Nanobody substitutions against a VOC domain-containing protein

The target, a VOC domain-containing protein from Actinomycetes: MTTSAMPPDVSGFGRVTQIAWVTDDLDATEAMLSAVFGVKKWTRIPDVHFGPETCTYRGAPADFTATIALSYLDDMQLELILPVSGTSIYTEFLERNSAGLHHVCVEPPDLDVALDHATSQGMEVVQDGVMPGGMRFAYLSAPAAALPYMELVFVPPEIRAFYDYIKNEQA

The starting nanobody binder: DVQLQESGGGLVQAGGSLRLSCAASGSVSSFTAMGWWRQAPGKEREFVARITRDGDIKLADSVKGRFTISIDSAENTLALQMNRLKPEDTAVYYCFALGNFFYWGQGTQVTVSS

This is the structural model for those sequences.
């Protein structure tokens, strides 16, 4: 006789670790957020390519490029995304809005379990992939619930070290 | 894509010196910054030093006055000169480079005996 397993502890999604903006003017957005939050330095990663071998956009192979700027307010990562080329949920956002707040990010202890749970609750993965260094990301949308995008990530040790470097540059 | 290879680790007595080198497969002039982290067993990674393309240097407080970081553009290497070593400096030392992405080397062991 087997008993039903207890449901997974979905409180294990973790805390919000990142707040992110999409912008069409990276310099202006950096300057405003620096003034508002008091952050002193942004690290830019220009021309990050999200290619068709490892990334997906709305069910199809992705092929887009963005410049990403990262900073920290204490333990909260601030991310700015400037689309450079190709179609993405970032270009969709700018077509419908001014530059603005785009998503929040969490780092669940088990990304696949968290994704399975979120999709079972009616959320849809609209953009996902694997980046150099083994970082995994997935953007979830729930338009019927009028929620912003939520990003779920797995951050391997190499990428964590990079984030620690960025955070250290604020000191 | 980018390959980083550390060398120069080893066993040294306290008070001694070691020089670590990091060879890069890409041009060192193309990176925004290069540097060193270290990790002792059971401890969190610890920042050691970094140098930017413009020559700006940052050192951890624990190594100021003892460690020197430099780039040799002719040999396309990053170096860390470690003087007056202490047992607390025992760790695996990792080279890193920031370019289009953040790259790590495989690490080199430094062991400082008392």
């Amino acid at each position: 006789m087997t008993t039903s397993a207890m449901p997974p502890d979905v409180s294990g999604f973790g805390r919000v670790t990142q707040i992110a903006w999409v912008t069409d003017d990276l310099d202006a957005t950096e300057a405003m957020l620096s003034a508002v939050f008091g952050v002193k330095k942004w690290t830019r990663i220009p021309d990050v390519h999200f290619g068709p071998e490892t990334c997906t956009y709305r069910g199809a192979p992705a092929d887009f490029t963005a410049t990403i700027a990262l900073s920290y307010l204490d333990d909260m990562q601030l991310e700015l995304i400037l689309p450079v080329s190709g179609t993405s949920i970032y270009t969709e956002f700018l077509e419908r809005n001014s530059a603005g707040l785009h998503h929040v990010c969490v780092e669940p202890p088990d990304l696949d379990v968290a994704l399975d749970h979120a999709t079972s609750q009616g959320m849809e993965v609209v953009q996902d992939g694997v980046m150099p260094g083994g970082m995994r990301f997935a953007y979830l949308s729930a338009p019927a619930a009028a929620l912003p995008y939520m990003e779920l990530v797995f951050v391997p040790p190499e990428i964590r070290a990079f984030y620690d470097y960025i955070k250290n540059e604020q000191a | 894509d980018v390959q980083l290879q550390e060398s120069g680790g080893g066993l040294v007595q306290a008070g001694g010196s070691l020089r670590l080198s990091c060879a890069a497969s890409g041009s060192v002039s193309s990176f925004t910054a290069m540097g060193w982290w270290r990790q002792a067993p059971g401890k969190e990674r610890e920042f050691v030093a970094r140098i930017t393309r413009d020559g700006d240097i940052k050192l951890a407080d624990s190594v100021k006055g003892r460690f020197t970081i430099s780039i040799d553009s002719a040999e396309n290497t990053l170096a860390l000169q470690m003087n007056r070593l202490k047992p607390e400096d025992t760790a695996v030392y990792y080279c890193f480079a920031l370019g289009n992405f953040f790259y790590w080397g495989q690490g080199t062991q430094v062991t400082v005996s008392s």

Residues are numbered sequentially along each chain, without an antibody numbering scheme. The site on the target combines a helical stretch from E158 to E169 with strand and loop residues T43 to V48, M131, P132 and M135. All structures and outcomes here are a model's predictions, untested by experiment.

Initially, the binder's CDR3 residues F96, L98 and F102 cover target Y165, the latter two also reaching F162, while binder F101 meets target P132. Binder R45 and R50 form salt bridges with target D164 and E169, respectively. Each round alters the reference, the best binder so far.

1. What does F96T do in CDR3? Predicted binding is essentially unchanged. The small, polar threonine gives up the ring's contact with target Y165, but binder framework residue F47 now meets that tyrosine, which may compensate. The starting design remains the reference.

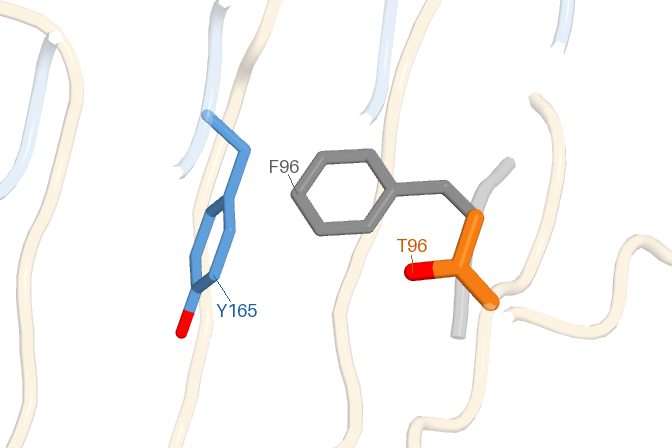
F96T beside target Y165, with the old side chain gray, the new one orange and target residues blue. The close-ups each come from a single predicted structure, whose polar contacts are dashed; a bond that most other predictions lack is treated as absent in the text.

2. How do A33G in CDR1 and F96L and F102W in CDR3 fare together? The design ranks worse and is set aside. Glycine loses alanine's faint touch on target Y165, and the pose shifts: leucine meets target F162, while tryptophan leaves Y165 and reaches I45, I159 and Y163. Binder R45 loses its salt bridge, and binder E44 comes near the like-charged target D164. These electrostatic costs may outweigh the new packing.

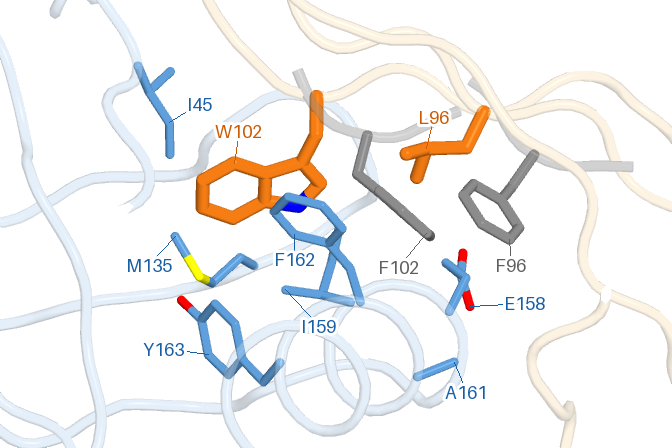
F102W and F96L with target residues including I45, I159, F162 and Y163.

3. What about F96L, N100Y and Y103H, all in CDR3? The binder is far less likely to bind, by the model, and is dropped. Previously, F96 met target Y165, N100 grazed target I45 and P46, and Y103 had no lasting contact. The variant cannot be placed reliably, so contacts do not reveal the cause.

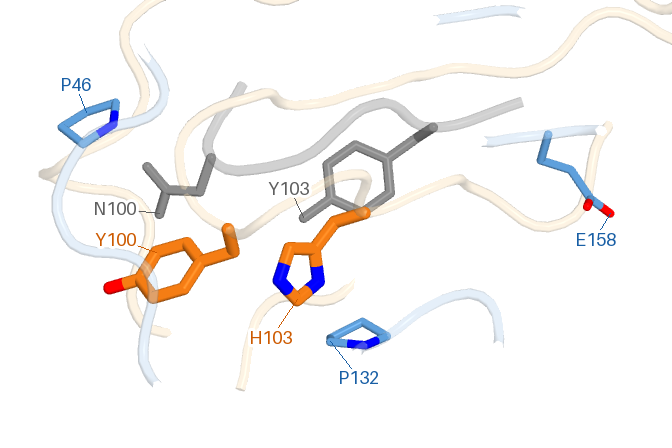
N100Y and Y103H with target P46, P132 and E158.

4. How does K58Y in CDR2 combine with F101V and F102L? It ranks much lower, with no dependable pose, and is discarded. The set replaces a lysine bonded to the backbone of target N168 and shrinks the aromatic side chains facing target P132, F162 and Y165. Lost hydrophobic coverage is a plausible cause, though no substitution is isolated.

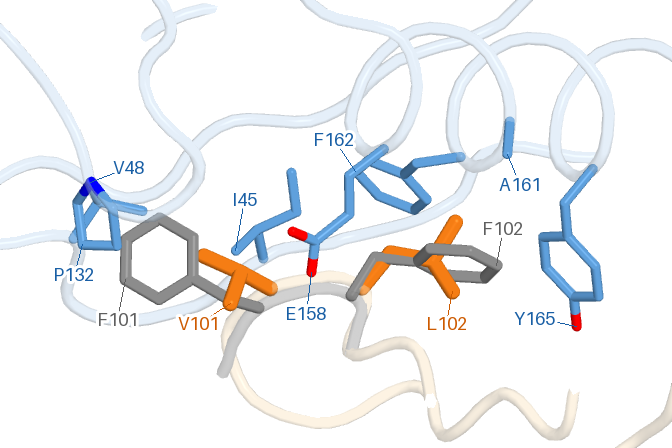
F102L and F101V, overlaid on the earlier pose, with target P132, F162 and Y165.

5. What follows from A33V, R50A in CDR2 and F101W? Predicted binding is greatly improved, and this becomes the reference. Valine rests firmly against target Y165, which alanine only grazed. A50 keeps its contact with Y165, shedding the arginine's salt bridge but also its like-charge approach to target K41; binder K58 now pairs with target E169. Where phenylalanine met only P132, the larger tryptophan spreads across target V48, M131, P132, M135 and I159 and hydrogen-bonds to the P132 backbone. The pose shifts, moving binder F96 from target Y165 to F162. Tryptophan looks well suited to this nonpolar patch, but the credit belongs to the set.

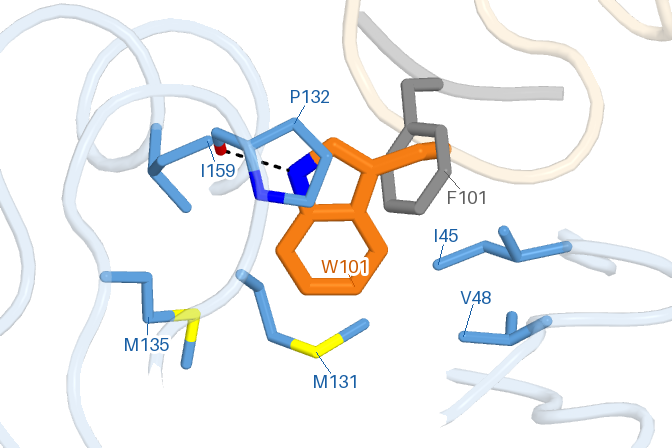
F101W among target V48, M131, P132, M135 and I159.

6. What happens with N100V? The modelled interface deteriorates sharply, so asparagine stays. Both side chains only skim target I45 to V48, with valine also brushing H49. Elsewhere, binder V33, W37 and W104 lose contacts with the target helix. The local contacts explain little; perhaps the branched valine disturbs the shape of CDR3.

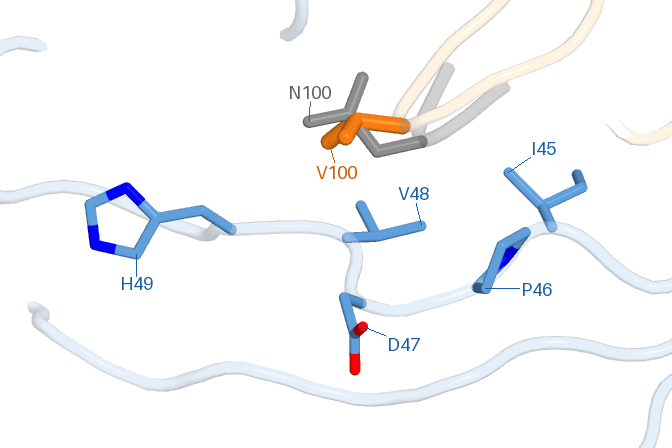
N100V alongside target I45, P46, D47, V48 and H49.

7. Where does T32V in CDR1 with F96Y and F102M lead? The variant ranks lower and is not kept. Valine makes firmer contact with target P46, and tyrosine retains target F162. Methionine still meets target I159, F162 and Y163 but loses I45. A flexible chain may fill this space less well than a ring, although the other substitutions could also be responsible.

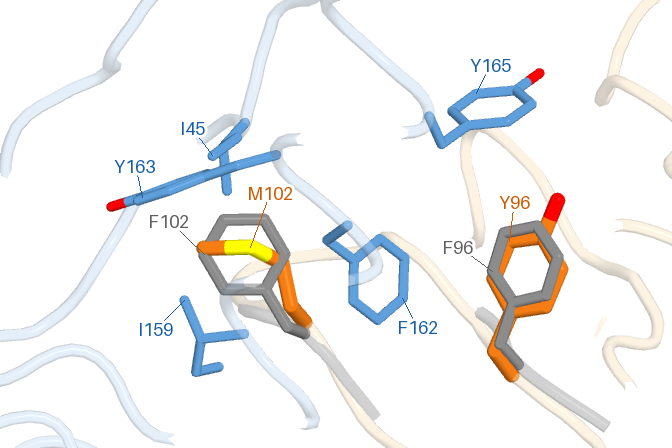
F102M and F96Y with target I45, I159, F162, Y163 and Y165.

8. What is the effect of Y103I? The design ranks better and becomes the reference. Tyrosine only brushed target F162, and isoleucine has no persistent target contact, so the benefit is probably indirect. Binder W37 gains contact with target F162 and a hydrogen bond to the A161 backbone, while binder N100 bonds to the backbone of target P46. Meanwhile, the salt bridge from binder K58 disappears, as do the contacts of binder W101 with target I159 and binder W104 with target A161.

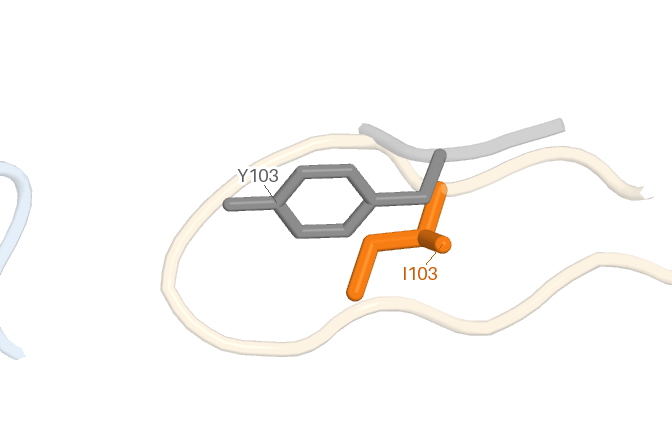
Y103I, with no target residue near enough to be drawn.

9. How does F102W fare alone? Predicted binding is greatly reduced, and phenylalanine is retained. Tryptophan keeps the contacts with target I45, I159, F162 and Y163 and adds M135, so lost contacts do not explain the result. The larger ring may fit poorly in a space that suits phenylalanine.

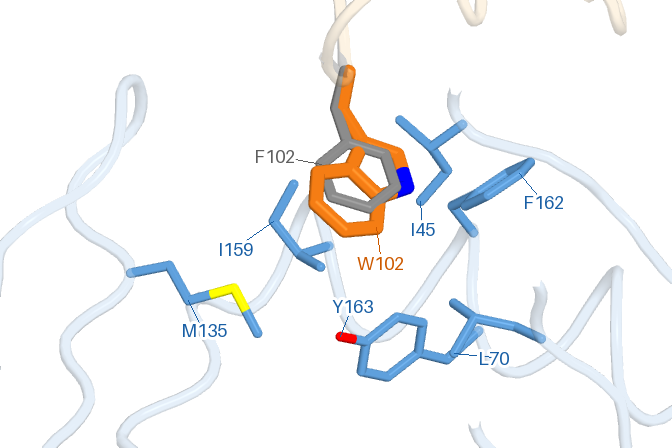
F102W with target residues including I45, M135, I159, F162 and Y163.

10. What does W101Y do? It ranks far worse, without a trustworthy pose, so tryptophan stays. Tyrosine is aromatic too, but it probably cannot reproduce both the broad coverage of target V48, M131, P132 and M135 and the hydrogen bond to the P132 backbone.

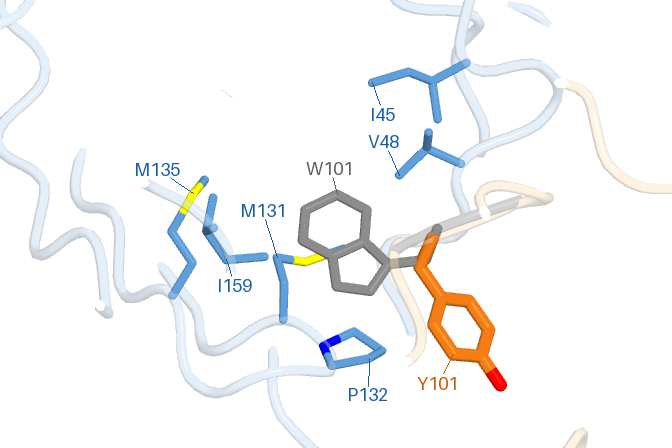
W101Y with target V48, M131, P132 and M135.

11. What comes of G99N in CDR3? The ranking hardly moves, and the reference stands. Like glycine, asparagine only grazes target I45 and P46, suggesting room for a side chain with little for it to grip. Binder N100 loses its hydrogen bond, and binder F102 its contact with target Y163, at no evident cost.

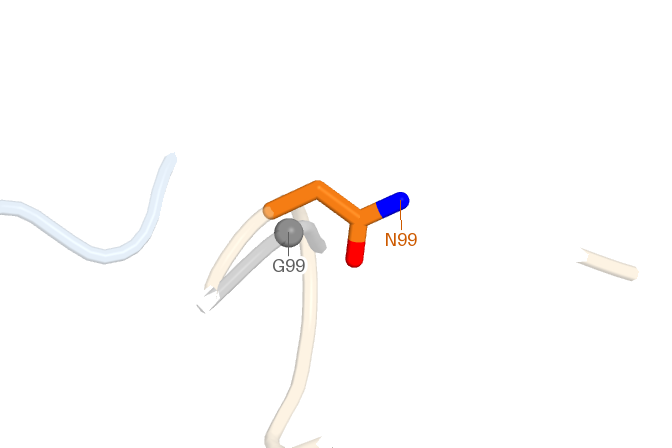
G99N, with no target residue within drawing range.

12. How do K58T, W101F and F102H work together? By the model, binding becomes much less likely, and the set is dropped. No reliable pose emerges. Shrinking the ring beside target P132, putting polar histidine among target I45, I159, F162 and Y163, and replacing the lysine bonded to target N168 could each contribute.

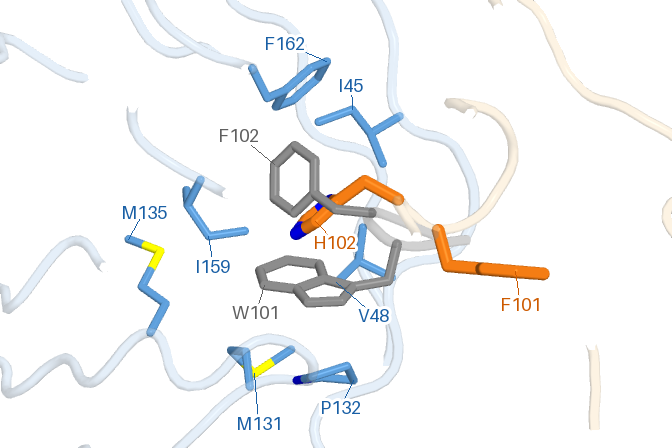
F102H and W101F with target residues including I45, P132, I159 and F162.

13. And W101S? Predicted binding falls steeply, and the reference is unchanged. The model finds no convincing placement. Serine is presumably too small and polar to cover the patch around target M131 and P132, consistent with the tyrosine result in pointing to a need for tryptophan's broad ring.

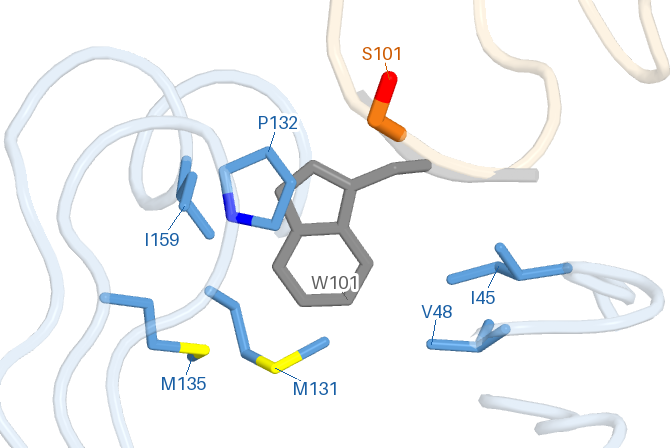
W101S with target V48, M131, P132 and M135.

14. What does L98I change? The design ranks about level, so leucine stays. Both isomers contact target I45 and F162, suggesting that either supplies the necessary nonpolar bulk. Binder W37 loses contacts with the target helix while binder W101 and W104 gain some, an apparently even exchange.

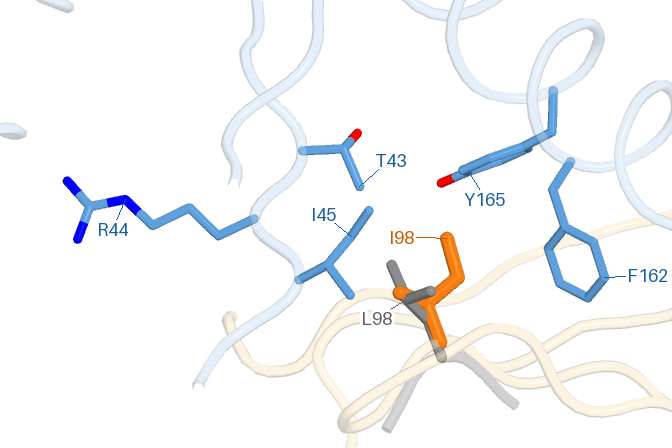
L98I with target residues including I45, F162 and Y165.

15. What results from K58L, F96V and L98W? The variant ranks far lower and is discarded. Leucine cannot offer lysine's side-chain hydrogen bond, valine shortens the reach toward target F162, and tryptophan may crowd the space between target I45 and F162. With the pose uncertain, these remain guesses.

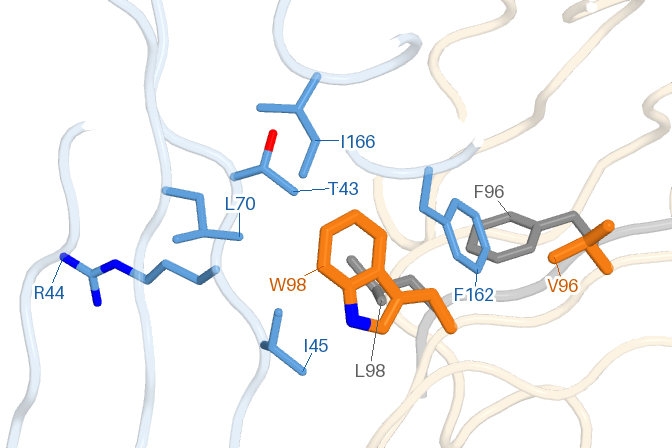
L98W and F96V with target residues including I45, F162 and I166.

16. How about A50R, N100S and W101D? Predicted binding is heavily reduced, with no credible pose, and none is kept. The set restores a long, charged side chain beside target Y165, shortens the residue bonded to target P46, and offers a carboxylate to the nonpolar patch around target P132. Given the single substitutions at binder position 101, losing tryptophan could be enough.

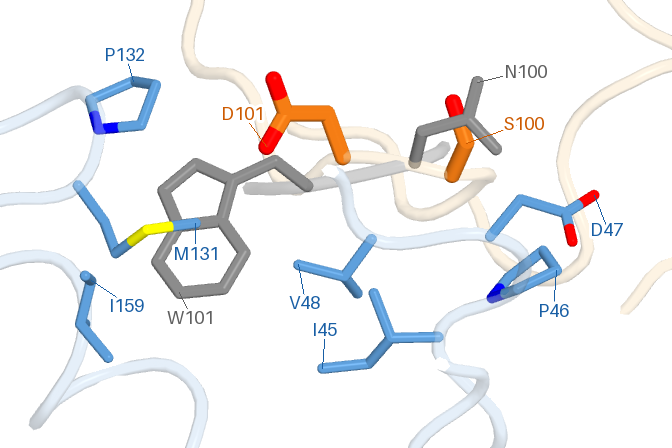
W101D and N100S, overlaid on the earlier pose, with target residues including P46, V48, M131 and P132.

17. What do F96Y, G99V and W101F produce? The design ranks much worse and cannot be positioned with confidence, so the reference holds. Tyrosine adds a hydroxyl to the ring that met target F162, valine may constrain the loop near target P46, and phenylalanine lacks tryptophan's size and hydrogen-bond donor. The last is a likely contributor, but is not isolated here.

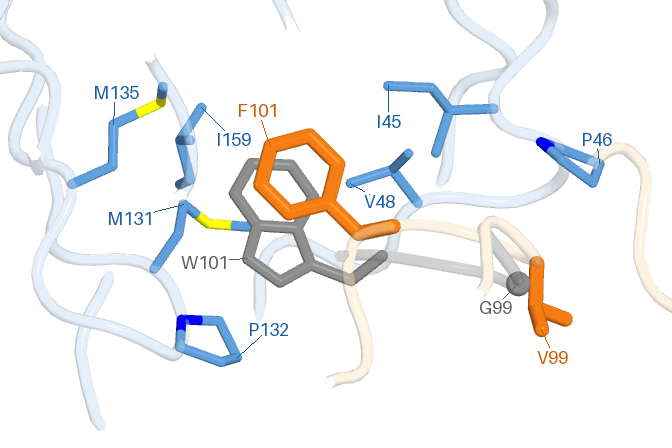
W101F and G99V, overlaid on the earlier pose, with target residues including P46, V48, M131 and P132.

The best design is that of round 8, carrying A33V, R50A, F101W and Y103I. It ranks far above the start, and its interface is predicted with confidence.

Its sequence: DVQLQESGGGLVQAGGSLRLSCAASGSVSSFTVMGWWRQAPGKEREFVAAITRDGDIKLADSVKGRFTISIDSAENTLALQMNRLKPEDTAVYYCFALGNWFIWGQGTQVTVSS

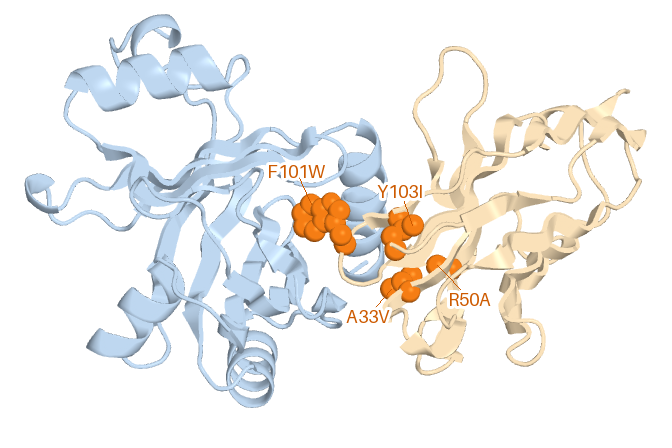
The final complex, with the target pale blue, the binder pale orange and side chains that differ from the start as orange spheres.

For this target, the predictions favor a largely hydrophobic interface centered on CDR3. Binder position 101 wants tryptophan, covering target V48, M131, P132 and M135 and bonding to the P132 backbone. Position 102 favors phenylalanine against target I45, I159, F162 and Y163, and position 98 accepts leucine or isoleucine. Binder V33 and A50, introduced together with W101, join F47 around target Y165. Binder W37, R45, F96 and W104 also hold the helix, while T32, K58 and N100 hydrogen-bond to the target backbone. Isoleucine is preferred to tyrosine at binder position 103, despite making no steady contact.

The predictions argue against smaller residues at 101, tryptophan at 102 and valine at 100. Extra contacts alone do not ensure a higher ranking, and salt bridges appear less important here than well-fitted nonpolar side chains.